# A minibinder at the surface of CyaY

The target is the iron donor protein CyaY from Porticoccus.

Target sequence: MTEIGFTQLADELMLSVEDAIEGSGLDIDYESTGGVLTLTIEAENSKVIVSRQRAMSQVWLAARSGGFYLDHHDQNWRCTTTGETFEALLNRVCREQGAGEQEVFERSNG

Starting binder sequence: MNEKEKEKREKQKEEIIMILKSFMKHAKDELEKLAKEGASKDKIKKVEKEFMEELLKIADILYKDMMEANQ

All structures and effects on binding described here are computed rather than measured, and may be mistaken.

## The second helix and its neighbors

The first mutant changes the binder's Lys43 to Phe, Phe51 to Tyr and Glu54 to Ala, and ranks worse than the starting design, which remains the baseline. Tyr51 keeps the old ring's contacts with the target's Gln53 and Trp60, and position 43 still only grazes the target's Ala55. The short Ala54 no longer reaches the target's Arg52, a possible cost, while binder Glu15 loses its packing against target Arg64.

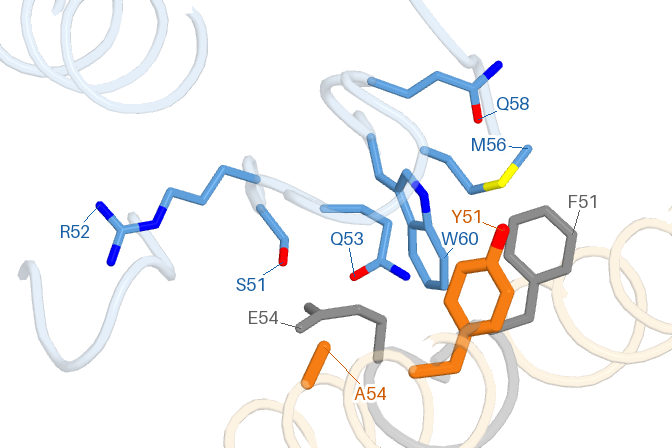
Phe51 to Tyr and Glu54 to Ala near target Arg52, Gln53 and Trp60, with old side chains gray, new ones orange and target residues blue. Throughout, dashed lines are the polar contacts of just the one model drawn; a bond that most other predictions lack is treated as absent in the text.

Swapping Glu30 to Leu and Asp65 to Arg is expected to reduce affinity. Leu30 settles against the target's Met56, and the charge reversal at 65 trades a salt bridge with target Lys47 for one with target Glu31. Both look reasonable locally, but the binder's first helix loses packing against the target's Ala62, Ala63 and Arg64, which may outweigh them.

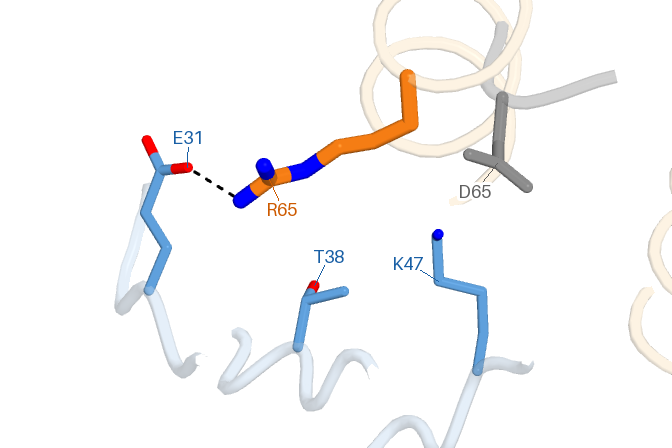
Asp65 to Arg beside target Glu31, Thr38 and Lys47.

With Glu50 to Lys and Ile58 to Leu, the binder ranks far worse, and no reliable bound arrangement emerges. In the baseline, Glu50 hydrogen-bonds to the target's Gln53 and to the backbone of its Ala55, while Ile58 rests on its Ile49. Lysine cannot accept hydrogen bonds as a carboxylate does, and leucine branches differently from isoleucine, so either swap could be responsible.

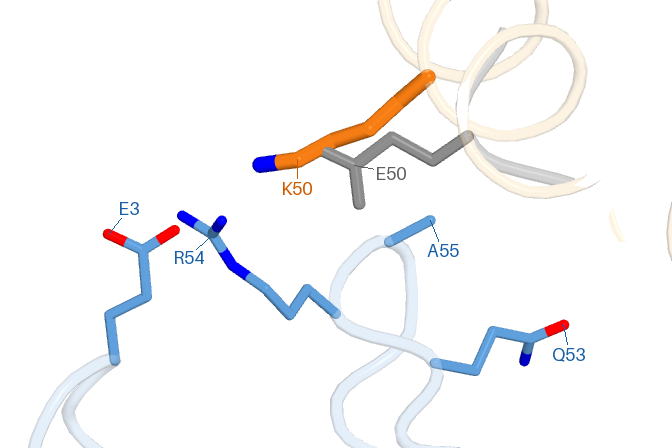
Glu50 to Lys near target Gln53, Arg54 and Ala55.

A mutant combining Met18 to Gln, Glu50 to Lys and Glu54 to Tyr is predicted to bind far more weakly. It too cannot be placed with confidence. Met18 only brushes the target in the baseline, whereas Glu54 lies against target Arg52, where a bulky ring may fit poorly. The recurrence of Lys50 casts suspicion on that swap without isolating it.

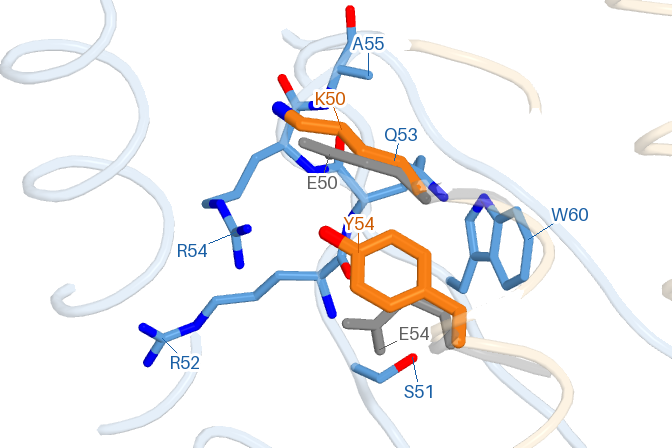
Glu54 to Tyr and Glu50 to Lys, laid onto the earlier pose, near target Arg52, Gln53 and Ala55.

Changing Glu50 to Asp, Phe51 to Lys and Ile58 to Ser also ranks far worse, again leaving the pose uncertain. Aspartate keeps the charge but shortens the reach toward the target's Ala55 backbone. The other swaps put polar groups where hydrophobic side chains cover the target's Trp60 and Ile49. The baseline is still the starting design.

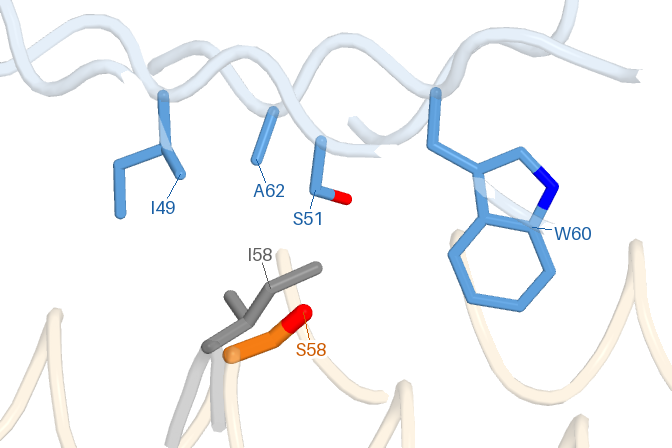
Ile58 to Ser, laid onto the earlier pose, near target Ile49, Ser51 and Trp60.

## The face of the target's sheet

Together, Ser22 to Ile, His26 to Asp and Lys64 to Arg are expected to enhance affinity, and this mutant becomes the baseline. Ile22 gives up a hydrogen bond to the target's Gly67 backbone but lies over its Gly66, where the absence of a side chain leaves room for a larger partner. Asp26 leaves the target's Gln58 and Trp60 and hydrogen-bonds through its own backbone to target Tyr69. The new Arg64 only skims target Thr33. Binder Glu15 also moves, now meeting the target's Ser46 and bonding to its Lys47 backbone, so the gain may reflect a resettling of the first helix.

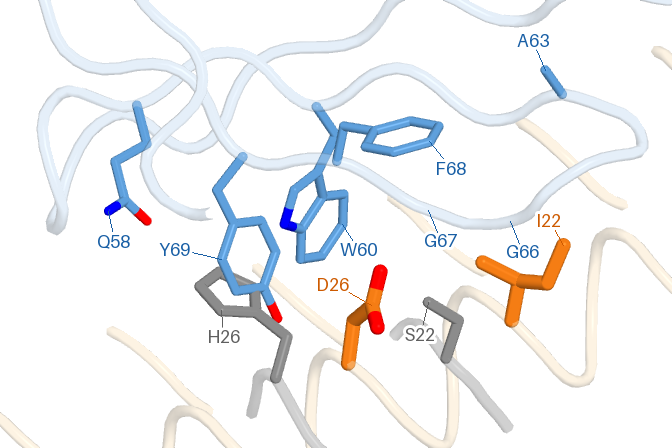
His26 to Asp and Ser22 to Ile near target Gly66, Gly67 and Tyr69.

The mutant carrying Phe51 to Asn and Lys57 to Phe ranks far worse than this new baseline. No trustworthy pose is found. Phe51 had rested on the target's Gln53, while Lys57 lay along its Gly34 and Val36 and bonded to the Gly34 backbone. Asparagine offers little nonpolar surface, and a rigid ring may sit awkwardly against the Gly34 loop.

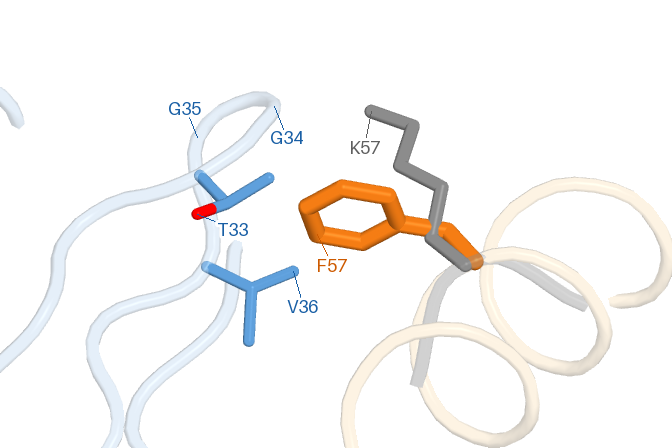
Lys57 to Phe, laid onto the earlier pose, beside target Thr33, Gly34 and Val36.

Lys8 to Pro with Ile58 to Val is expected to reduce affinity sharply. The contacts do little to explain it: Val58 keeps the target's Val36 and also reaches its Ile49, and position 8 loses only a faint touch on target Asn45. Proline lacks the amide hydrogen that a helix needs, so it may disturb the binder's own fold.

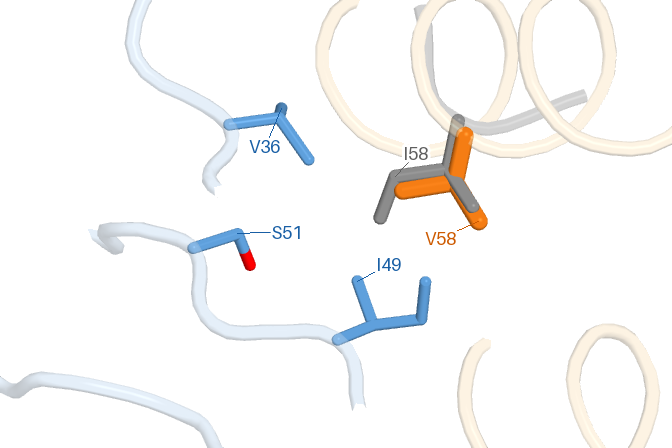
Ile58 to Val among target Val36, Ile49 and Ser51.

## Around the target's Met56 and Tyr69

After swapping Lys43 to Phe and Ala69 to Asp, the binder is predicted to bind more tightly, and both swaps enter the baseline. Phe43 replaces a hydrogen bond to the target's Ala55 backbone with contact against its Met56, whose flexible, sulfur-containing side chain suits an aromatic ring. Asp69 merely brushes target Asn45, and some contacts with target Tyr69 fade. The ring is the likelier contributor, though it did not make this contact in the first mutant, so its value seems to depend on context.

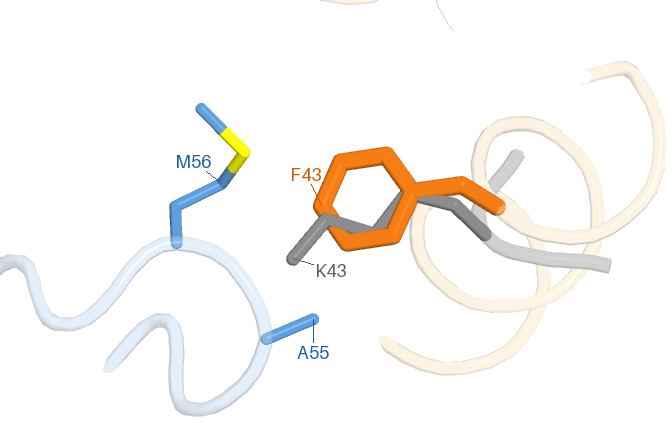
Lys43 to Phe beside target Ala55 and Met56.

Two conservative swaps, Asp26 to Glu and Phe43 to Tyr, give a mutant that ranks far worse. Glu26 stays against the target's Tyr69 but lacks the hydrogen bond that Asp26 now makes to its Trp60. Tyr43 bonds to the target's Ala55 backbone instead of covering Met56, and binder Leu34 loses that methionine too. Uncovering Met56 is a plausible part of the cost.

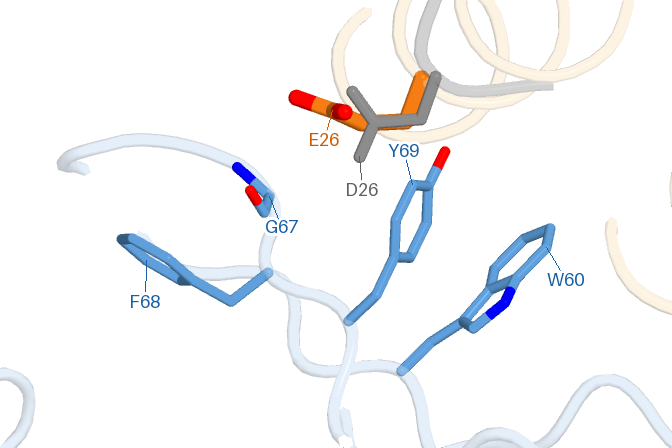
Asp26 to Glu near target Trp60, Gly67 and Tyr69.

The combination of Ala27 to Asp, Glu30 to Leu and Leu34 to Ile is predicted to bind much more weakly, with no dependable placement on the target. In the baseline, Glu30 and Leu34 both touch the target's Met56, and Ala27 sits just within reach of its Tyr69. Reshaping the methionine's partners, or adding a negative charge next to binder Asp26, could each be harmful.

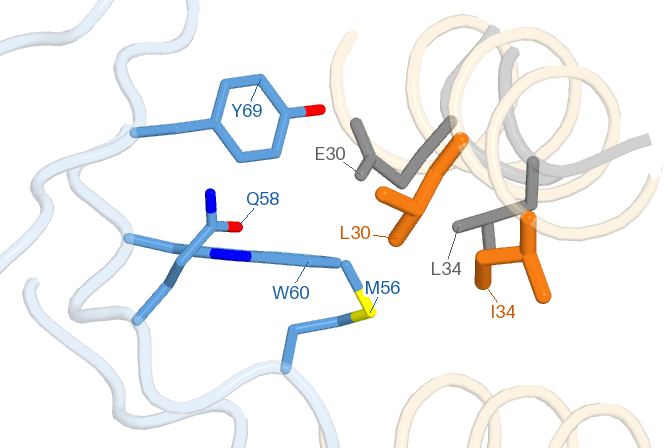
Glu30 to Leu and Leu34 to Ile near target Met56 and Tyr69.

Lys8 to Ile, Lys21 to Ser and Glu30 to Leu together rank far worse. Neither Ile8 nor Ser21 holds a lasting target contact, and Leu30 meets the target's Met56 just as the glutamate did. The losses appear on the second helix: binder Lys46 leaves target Ala55, binder Val47 leaves Met56, and binder Glu50 loses its bond to the target's Arg54 backbone. This suggests a loosened grip on the target's short helix.

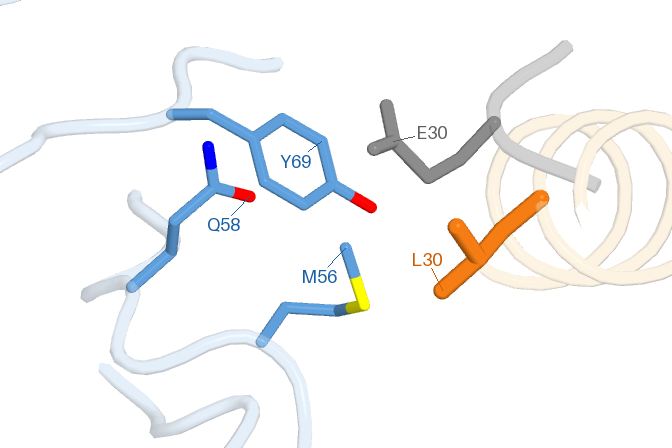
Glu30 to Leu near target Met56, Gln58 and Tyr69.

## From the target's Ser51 to Trp60

Swapping Glu50 to Val and Glu54 to Tyr is expected to reduce affinity greatly, and the pose becomes unreliable. Baseline Glu50 bonds to the backbone of the target's Arg54 and Ala55, at the start of a helix, where exposed amide groups typically welcome a carboxylate. Valine cannot supply one. Tyr54 also brings a large ring to the spot where glutamate rested on target Ser51.

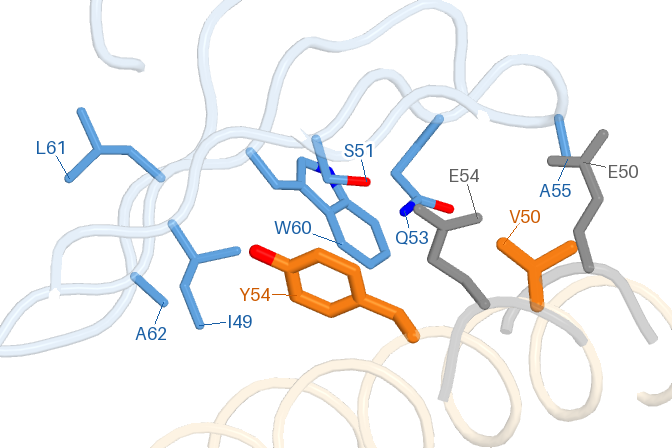
Glu54 to Tyr and Glu50 to Val near target Ser51, Gln53 and Ala55.

A mutant with Asp26 to Arg, Phe51 to Met and Glu54 to Leu ranks about the same, and the baseline is kept. Arg26 hydrogen-bonds to the target's Gln58 and lies across its Trp60 and Tyr69, as arginine's flat, charged end often does with aromatic rings. Met51 reaches the target's Met56 and Trp60, while Leu54 makes only glancing contacts. Binder Leu34 and Phe43 lose Met56, so gains and losses may cancel.

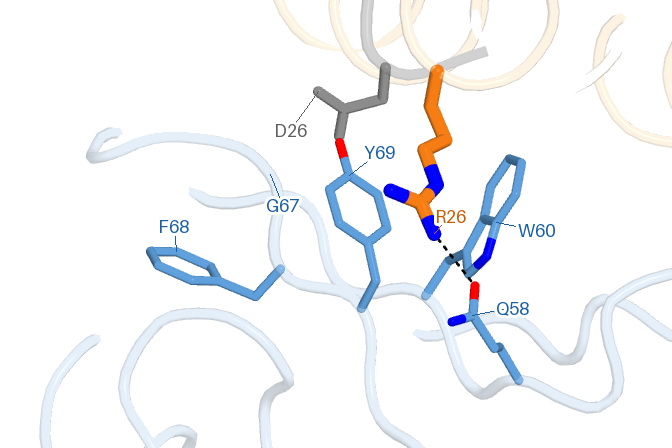
Asp26 to Arg near target Gln58, Trp60 and Tyr69.

With Glu15 to Tyr and Phe51 to Asn, the binder is predicted to bind far more weakly. Tyr15 keeps the bond to the target's Lys47 backbone and exchanges contact with its Ser46 for its Arg64. Asn51 bonds to target Gln53 and touches Trp60. These contacts do not account for so large a drop, though removing an acid near basic residues and shrinking a hydrophobic side chain may both matter.

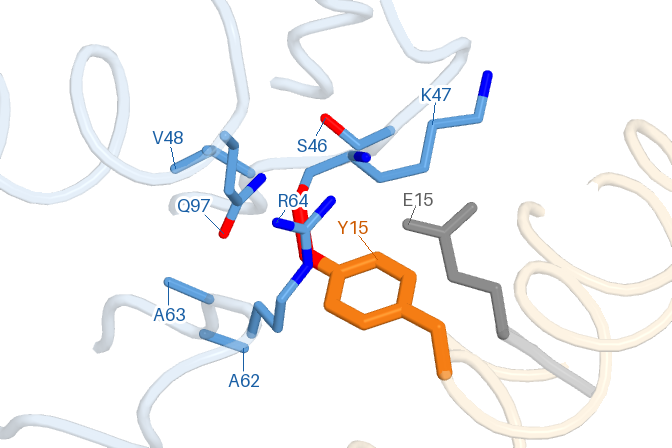
Glu15 to Tyr near target Ser46, Lys47 and Arg64.

## The sheet's acidic edge and nearby contacts

The pair Met24 to Arg and Asp65 to Arg ranks better and becomes the baseline. Position 24 has no stable target contact before or after. Arg65 gives up the salt bridge with the target's Lys47 to form bridges with its Asp29 and Glu31, hydrogen-bond to its Thr40 and lie against its Thr38. A long, positive side chain suits this acidic patch and probably drives the gain, although the same swap belonged to a worse-ranked mutant when paired with Leu30 in the starting design.

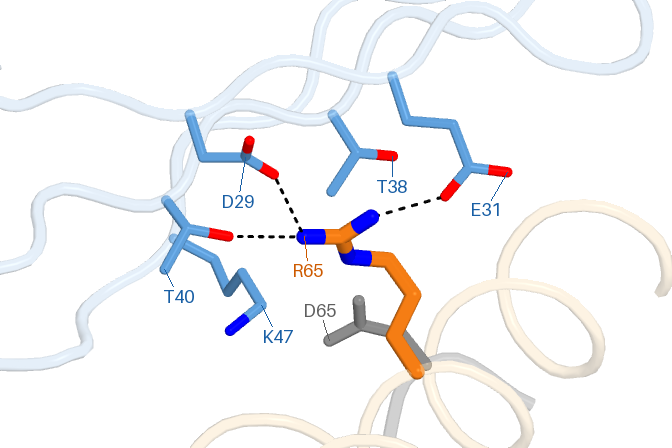
Asp65 to Arg among target Asp29, Glu31, Thr40 and Lys47.

Gln12 to Gly, Glu30 to Leu and Glu54 to Ser are together expected to reduce affinity substantially. Leu30 adds contact with the target's Tyr69 and Ser54 bonds to its Gln53, but binder Arg65 loses its packing against the target's Glu31 and Thr38. The contacts only partly explain the result. Glycine, which gives up a light touch on target Asn45, may also destabilize the first helix.

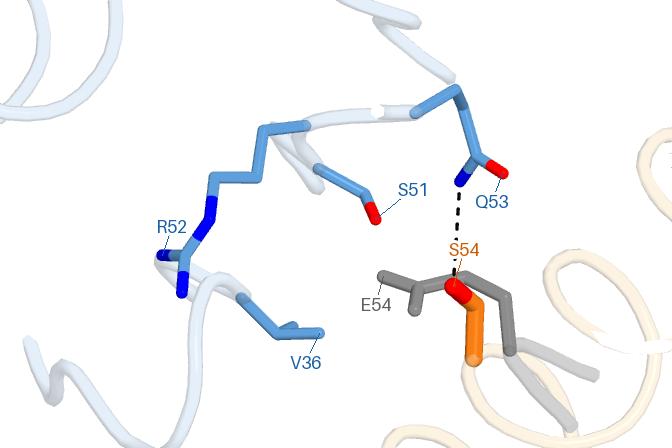
Glu54 to Ser near target Ser51, Arg52 and Gln53.

The mutant with Phe23 to His, Ala27 to Ser and Lys57 to Leu is predicted to bind more tightly, and its swaps are kept. His23 remains against the target's Trp60, and Ser27 still only grazes its Tyr69. Leu57 drops the bond to the target's Gly34 backbone but still covers Gly34 and Val36, a nonpolar surface that plausibly suits leucine. Binder Glu54 gains a hydrogen bond to target Ser51, and the Asp26 backbone bonds to Tyr69 again. No single swap can be credited.

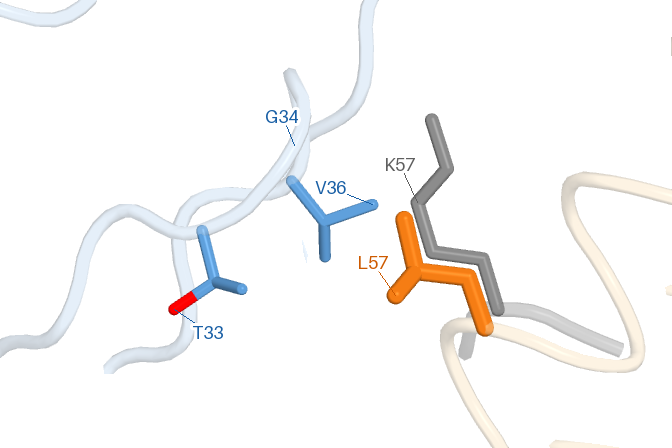
Lys57 to Leu beside target Thr33, Gly34 and Val36.

## What CyaY asks of a binder

This last mutant is the best overall. It ranks far better than the starting design, and its interface is predicted with confidence.

Final binder sequence: MNEKEKEKREKQKEEIIMILKIHRKDSKDELEKLAKEGASKDFIKKVEKEFMEELLLIADILYRRMMEDNQ

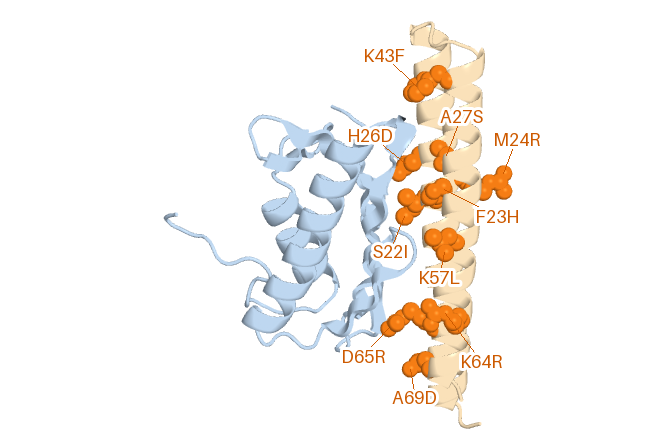
The final complex, with the target pale blue, the binder pale orange and side chains that differ from the start as orange spheres.

The predictions favor a hydrophobic center. Binder Ile19, Leu57, Ile58 and Ile61 cover the patch around the target's Val36 and Ile49, His23 sets a ring against its Trp60, and Ile22 lies over its Gly66. The binder's Leu34, Phe43 and Val47 gather around target Met56. Position 51 appears to want a sizable side chain without a polar tip, such as Phe or Met.

Around that center, the predictions favor well-placed polar groups. Binder Glu50 bonds to the target's Arg54 and Ala55 backbone, and every mutant replacing it loses a reliable pose. Binder Glu15 bonds to the target's Lys47 backbone, Glu54 to its Ser51 and Gln53, and Asp26 to its Trp60 and Tyr69, though Arg26 is tolerated in one combination. Arginines at binder positions 64 and 65 answer the acidic patch of target Asp29 and Glu31, despite the like charge of target Lys47 near Arg65.

Swaps to avoid, as the predictions have it, include Lys or Asn at 51, Tyr at 54, Leu at 30, replacements for Ile58, and Pro or Gly within the first helix. Each was tried only alongside other swaps, so these cautions are inferences from the mutants that carried them.